User: My target is the cellobiose-specific IIA component of a Spiroplasma PTS sugar transport system, and my binder is a nanobody.

Target: MNKEKLEEISMGLISNSGMAKSSAMMAIQAAKEKKWSEADQLIKEAQESLATAGQIHMEVIAEEAKGNPINFSPLYMHSEDQMITAQLAVEMAVEIIYLHKNK

Starting nanobody: QVQLQESGGGLVQAGGSLRLSCAASGQTSRIYYMGWFRQAPGKEREFVALISRRGAYTYYADSVQGRFTISRDNAETTVYLQMNSLKPEDTAVYYCAATRSPRGLFQSGGAYWGQGTQVTVSS

Modelled complex:
Amino acid sequence: MNKEKLEEISMGLISNSGMAKSSAMMAIQAAKEKKWSEADQLIKEAQESLATAGQIHMEVIAEEAKGNPINFSPLYMHSEDQMITAQLAVEMAVEIIYLHKNK
Amino acid sequence: QVQLQESGGGLVQAGGSLRLSCAASGQTSRIYYMGWFRQAPGKEREFVALISRRGAYTYYADSVQGRFTISRDNAETTVYLQMNSLKPEDTAVYYCAATRSPRGLFQSGGAYWGQGTQVTVSS
Repeated sequence: MNKEKLEEISMGLISNSGMAKSSAMMAIQAAKEKKWSEADQLIKEAQESLATAGQIHMEVIAEEAKGNPINFSPLYMHSEDQMITAQLAVEMAVEIIYLHKNK
Repeated sequence: QVQLQESGGGLVQAGGSLRLSCAASGQTSRIYYMGWFRQAPGKEREFVALISRRGAYTYYADSVQGRFTISRDNAETTVYLQMNSLKPEDTAVYYCAATRSPRGLFQSGGAYWGQGTQVTVSS
């Protein structure tokens, strides 16, 4: 995998992870305002952004499985961490919305 | 410790189908990616397919795309490989593997490997 492709993958992970985090935060805000249908839709959008990030990530996993590991890349490591933290943020948002619904 | 057990290999005529299974046991909560690899006589082991922890994402080698389907049992850590339209070139020992890392690392990360199951496709 060449440097330009890895940078493209990394930016796709960062972008989609950012969208997921943004949608999750907006979902929490909607739940605070008791807009339950809006909160649920925003979680669905966050999960779709995570799905896109996950599919992009699989390309790197598959290349290593084929015997083509990536070279050291702080940008890519950063992008993986952004994806993992976005997964956590969406999971926490789901729990926070649950708490708001059951007050 | 995780142990992987493949099953479902055998002899089949070209154009036929087989379904391989890989059952994981032990500390299965530490498994992230699972995949299938194969090794033909005199060749290096090659990637066939992989599936993510929850089964939402799959990836295939070009040589099997459209013919093979990887899937998993949601209730158990069991992974399947449905092999359709089999060709003599698919003859190999098929290995199941599982990673311990969300970063993957099948080749260098101390992945768990099964013992392999023989698939033979006769012309």

Where does the nanobody sit?

Advisor: It is modelled on a helical face where the target's nonpolar M58, I61, A62 and A65 lie near its acidic E64, E80 and D81. Numbering is sequential along each chain, with no antibody scheme. All structures and binding effects here are computed, not measured.

User: Classify the effect of Y57L on binding as increased, decreased or unchanged.

Advisor: Increased, by prediction. The tyrosine in CDR2 lies against target A51, G54, Q55 and M58, and leucine keeps all but A51. A smaller aliphatic side chain may fit more easily against this stretch of helix. This variant becomes the running best, on which the next trial builds.

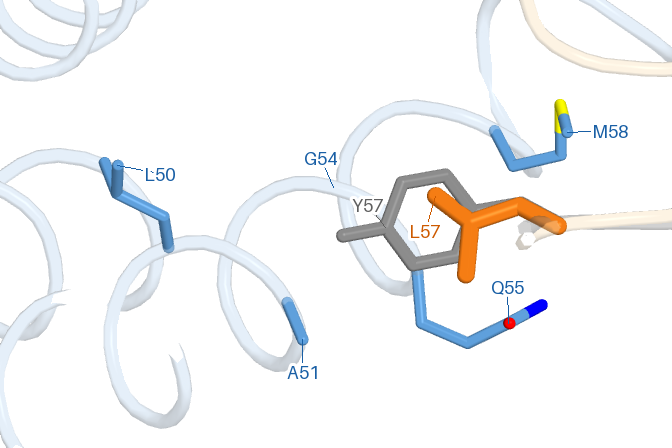
Y57L beside target A51, G54, Q55 and M58, with the old side chain gray, the new one orange and target residues blue. Dashes in these pictures mark polar contacts in a single prediction; the text follows the consensus of the predictions, so the two can differ.

User: Is Y33D+L57N+L105F+F106L likely to hurt the interaction?

Advisor: Yes, it is predicted to hurt. In CDR1, Y33 rests on target M58 and I61, which aspartate hardly reaches. Binder N57 gains hydrogen bonds to target A51 and Q55 but leaves M58. In CDR3, F105 adds contact with target I61, and L106 keeps the backbone bond to target E64. Uncovering the target's methionine may be the cost, though no change is isolated.

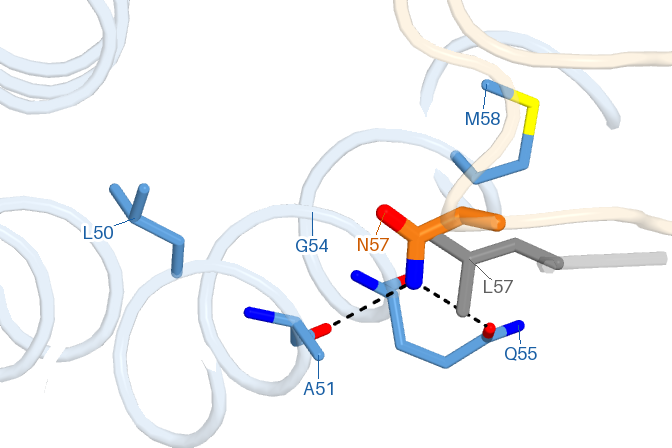
L57N beside target A51, G54, Q55 and M58.

User: Does the A56G+P102I+L105R variant hold onto the target as well as the running best?

Advisor: Yes, and even better in the prediction, so all three changes carry forward. In CDR3, proline touches target I84, while isoleucine spans both I84 and H57. Binder position 105 trades packing against target E64 for a backbone hydrogen bond to it, and position 56 has no steady contact either way. The wider nonpolar reach of isoleucine plausibly helps, but the credit belongs to the set.

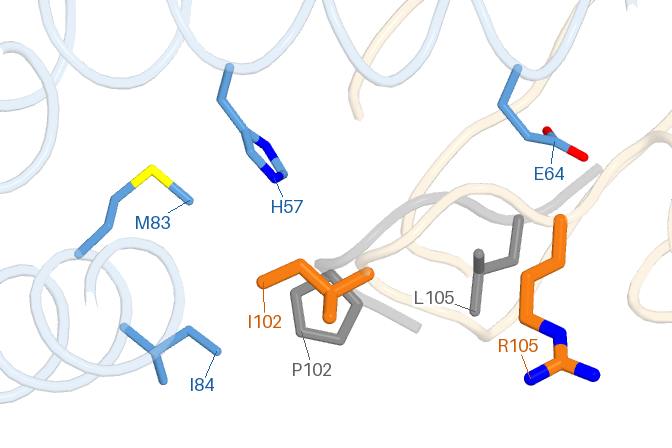
P102I+L105R with target H57, E64, M83 and I84.

User: Does Y33E+S52Y+I102V+F106L reduce the binder's affinity?

Advisor: Yes, predicted affinity falls sharply. In the running best, Y33 hydrogen-bonds to target H57, and the four replaced residues together cover target M58, I61, A65 and I84. The variant cannot be placed reliably, so its contacts are unknown. A charge and a bulky new ring beside target M58 may both be hard to accommodate.

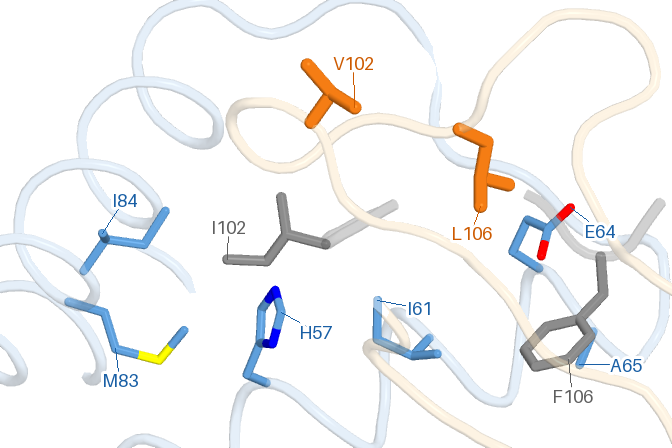
I102V+F106L laid onto the earlier design's pose, near target H57, I61, E64, A65 and I84.

User: Say whether L57V+T58W+Y59W raises binding.

Advisor: It doesn't; it lowers predicted binding. In CDR2, V57 still touches target G54 and M58, and W59 meets the same residues as the tyrosine. Binder W58 loses the threonine's backbone bond to target Q55, while binder S52 and R54 lose packing on target M58 and Q87, respectively. Two adjacent tryptophans may shift the loop.

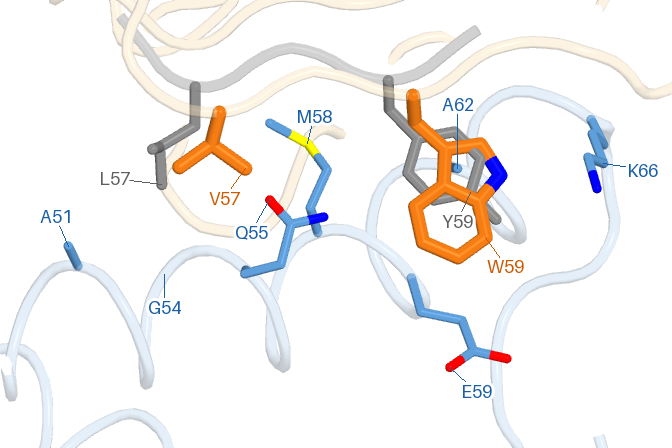
L57V+Y59W with target G54, Q55, M58, E59 and A62.

User: How would you classify the effect of R54S+I102S+R103I+R105E on binding?

Advisor: Greatly decreased, in the prediction. Binder R54 and R103 form salt bridges with target E91 and E80, and both bridges vanish. Binder S102 only grazes target H57 and I84, and E105 loses the backbone bond to target E64. Removing three arginines and adding an acid probably suits this acidic surface poorly, on top of the lost packing.

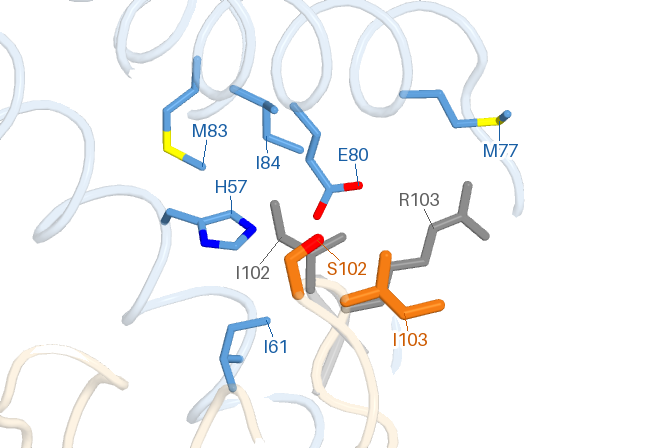
I102S+R103I with target H57, I61, M77, E80 and I84.

User: Could Y33M+L50G+S108G hurt the interaction?

Advisor: Yes, it is expected to hurt badly. Binder Y33 and L50 both cover target M58 and I61, whereas S108 only brushes target E64. No dependable model of the new complex emerges. Methionine cannot replace the tyrosine's hydroxyl, and glycine at binder position 50 may leave a hole in the nonpolar centre.

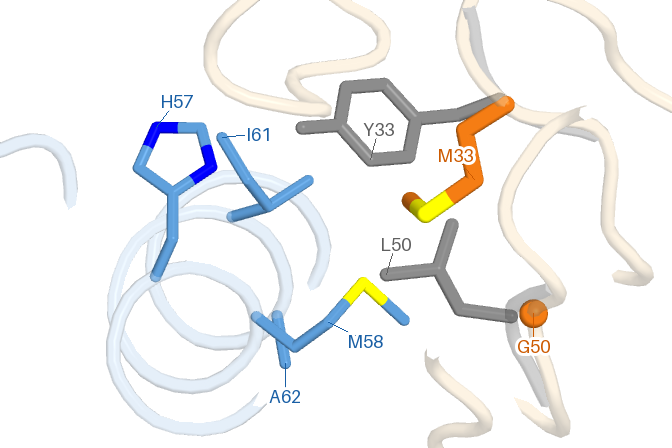
Y33M+L50G laid onto the earlier design's pose, near target H57, M58, I61 and A62.

User: Does the R54H+T58Q+R103W variant still hold on as well?

Advisor: No, it is modelled as holding on less well. Binder H54 loses the arginine's links to target Q87 and E91, and Q58 loses the backbone bond to target Q55. Binder W103 lies on target I84 instead of pairing with E80. The new packing apparently does not make up for the lost polar contacts.

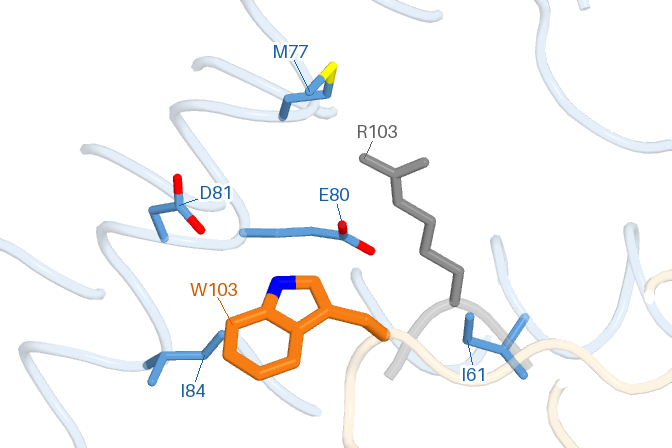
R103W with target M77, E80, D81 and I84.

User: Does Y59M+I102Y+R103F+Q107N reduce affinity?

Advisor: Yes, computed affinity decreases. Binder M59 keeps the tyrosine's partners, and Y102 adds target M83. However, binder F103 swaps the salt bridge to target E80 for packing, and the shorter N107 retains hydrogen bonds but stops resting against target E64 and A65. Binder F106 also leaves A65, so CDR3 may sit less snugly at that end of the helix.

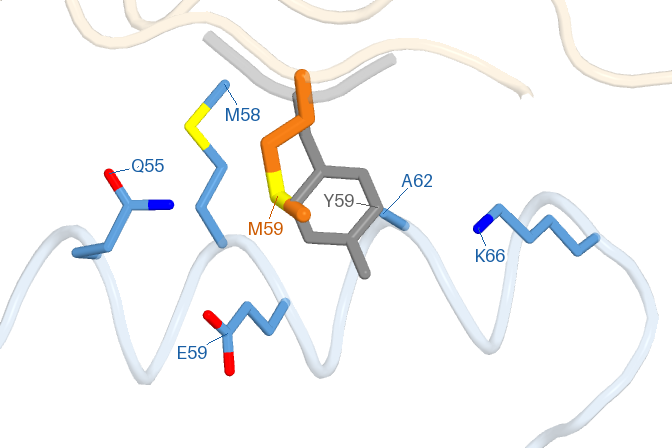
Y59M with target M58, E59 and A62.

User: Say whether G55E+T99V+R100L+G109P raises binding.

Advisor: It does, by prediction, and all four changes join the running best. In CDR2, glycine has no steady contact, whereas E55 hydrogen-bonds to target Q87, whose amide can donate to a carboxylate. Binder Y32 gains a bond to Q87 too. The three CDR3 positions make no steady contact before or after, but might shape the loop, so the gain cannot be assigned to glutamate alone.

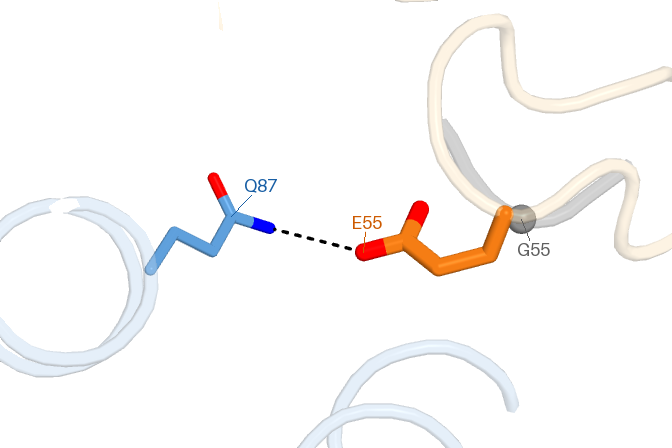
G55E beside target Q87.

User: Is binding increased, decreased or unchanged with L57F?

Advisor: Decreased, in the prediction. Leucine contacts target A51, G54 and M58, while phenylalanine exchanges G54 for Q55. Binder Y32 also loses its bond to target Q87. Together with Y57L, this suggests that leucine fits the surface around the target's glycine better than an aromatic ring does.

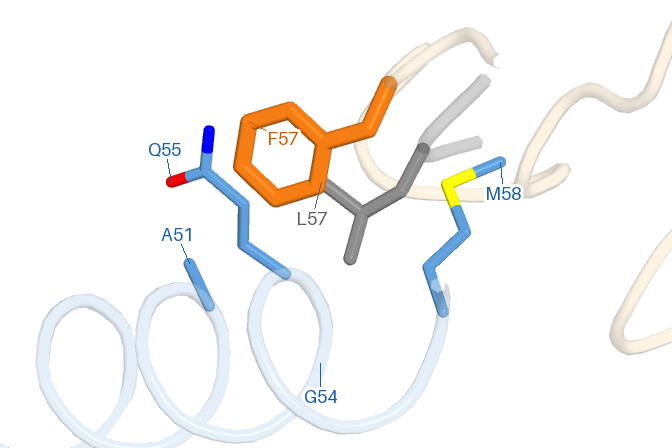
L57F with target A51, G54, Q55 and M58.

User: Is Y32D+Y33W+L57Q likely to hurt the interaction?

Advisor: Yes, the modelled interaction weakens. Binder D32 loses the tyrosine's contacts with target I84 and Q87. Binder W33 still covers target M58 and I61 but lacks the hydrogen bond to H57. Binder Q57 bonds to the target backbone at A51 and Q55 while leaving M58, much as asparagine does. Any of these losses could contribute.

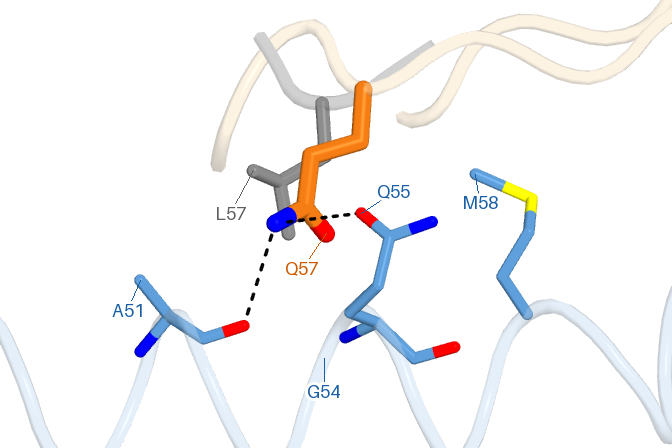
L57Q with target A51, G54, Q55 and M58.

User: Does the L50F+I51S+Y59I+F106V variant keep its hold on the target?

Advisor: No, its predicted hold is far weaker. In the running best, L50 and F106 both touch target I61, Y59 meets target E59 and A62, and I51 has almost no contact. The variant's placement is too uncertain to read. Phenylalanine might crowd the centre, valine might fall short, and serine might unsettle the nanobody's own packing.

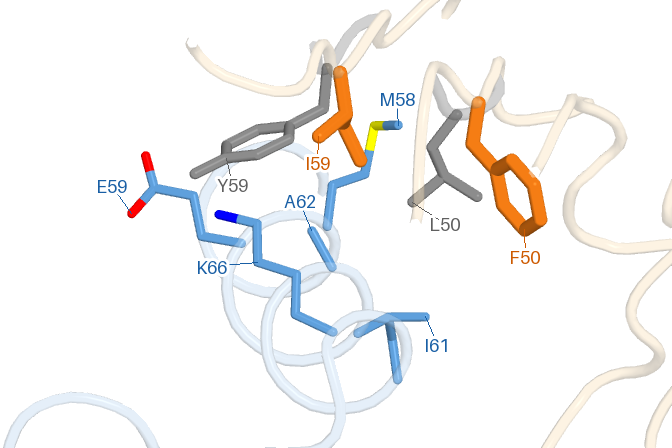
L50F+Y59I laid onto the earlier design's pose, near target M58, E59, I61 and A62.

User: Does Y59A reduce affinity?

Advisor: No, predicted affinity stays about steady, and the running best stands. Tyrosine lies against target E59 and A62, while alanine touches M58. Binder L50 picks up target A62, which may help explain why the ring is dispensable.

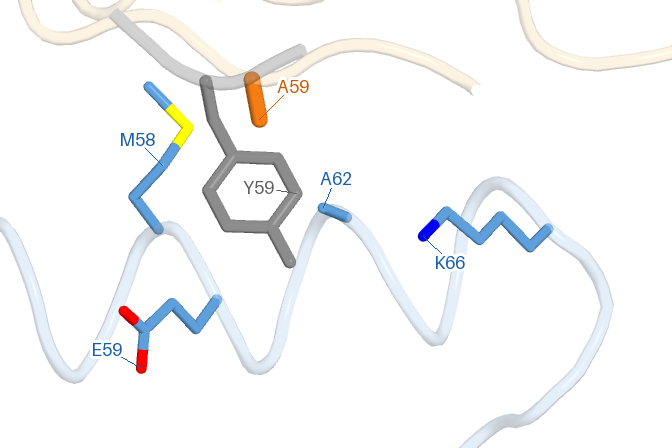
Y59A with target M58, E59, A62 and K66.

User: Say whether Y59E raises binding.

Advisor: It doesn't; computed binding is roughly flat, so tyrosine stays. The glutamate keeps contact with target A62, adds M58 and hydrogen-bonds to Q55, but sits near the target's own E59. Repulsion may offset the new bond, or this position may simply matter little.

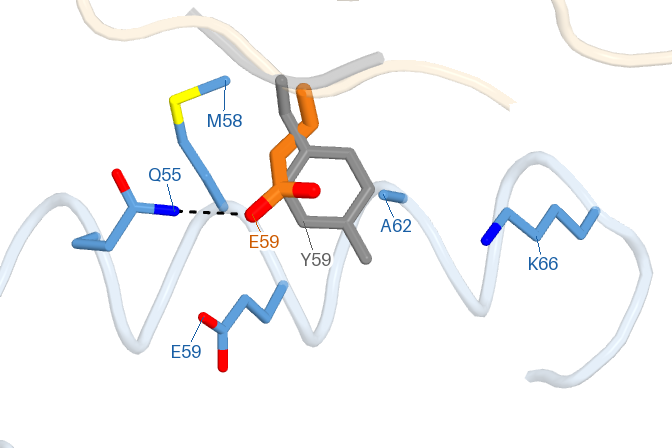
Y59E with target Q55, M58, E59 and A62.

User: Classify the effect of T58V on binding.

Advisor: Essentially unchanged, by prediction, and the change is not kept. Threonine and valine have similar shapes, and both only skim target Q55 and M58. The hydroxyl seems to contribute little.

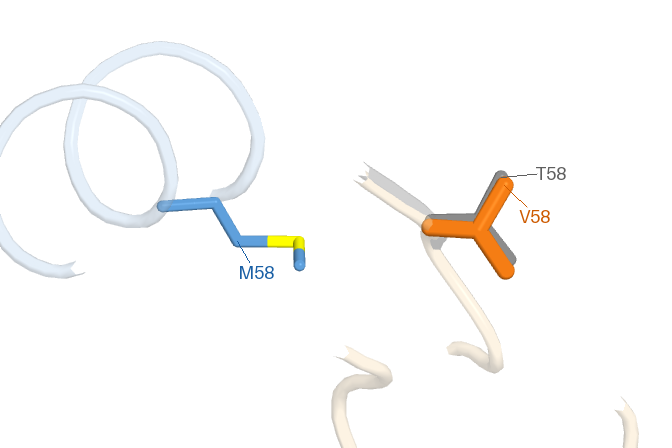
T58V beside target M58.

User: Is R103Y likely to hurt the interaction?

Advisor: No, the predicted interaction stays about the same, and arginine remains. Arginine contacts target M77 and forms salt bridges with E80 and D81. Tyrosine instead lies against E80 and hydrogen-bonds to D81, which may compensate. Losing the charge here is therefore unlikely to explain the earlier setbacks by itself.

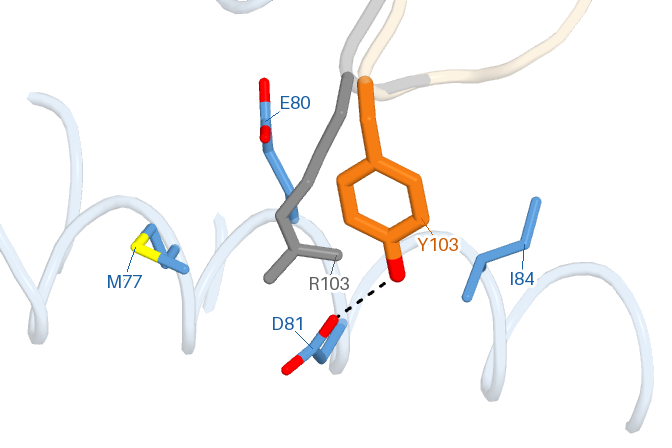
R103Y with target M77, E80, D81 and I84.

User: Which design is best overall, and what does this target want from a binder?

Advisor: The best carries G55E+A56G+Y57L+T99V+R100L+P102I+L105R+G109P. It is predicted to bind far better than the start, with a confidently modelled interface.

Final nanobody: QVQLQESGGGLVQAGGSLRLSCAASGQTSRIYYMGWFRQAPGKEREFVALISRREGLTYYADSVQGRFTISRDNAETTVYLQMNSLKPEDTAVYYCAAVLSIRGRFQSPGAYWGQGTQVTVSS

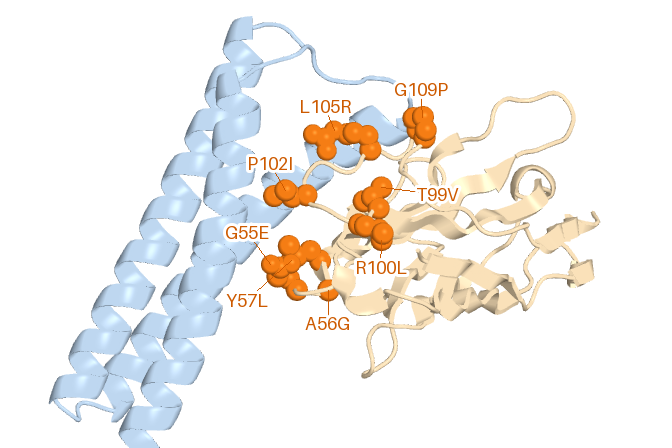
The whole final complex, with the target pale blue, the binder pale orange and side chains that differ from the start as orange spheres.

The predictions favor a nonpolar cover over target M58 and I61, supplied by binder Y33, L50, L57 and F106, with Y33 also bonding to target H57. The clearest preference is at binder position 57, where leucine beats both tyrosine and phenylalanine in single changes. Binder I102 extends the cover to target M83 and I84, framework F37 and F47 meet target A65, and the backbone of binder F106 and Q107 bonds to target E64.

Around that centre, they favor polar partners: binder Y32 and E55 for target Q87, binder R54 for target E91, and binder R103 and R105 for the acidic patch around target E80. Binder position 103 also accepts tyrosine, 58 accepts valine, and 59 accepts alanine or glutamate.

They argue against replacing binder Y33, L50 or F106, putting a polar residue at 57, or stripping several arginines from the interface at once. Those warnings come from combined changes, so each is less certain for any one position.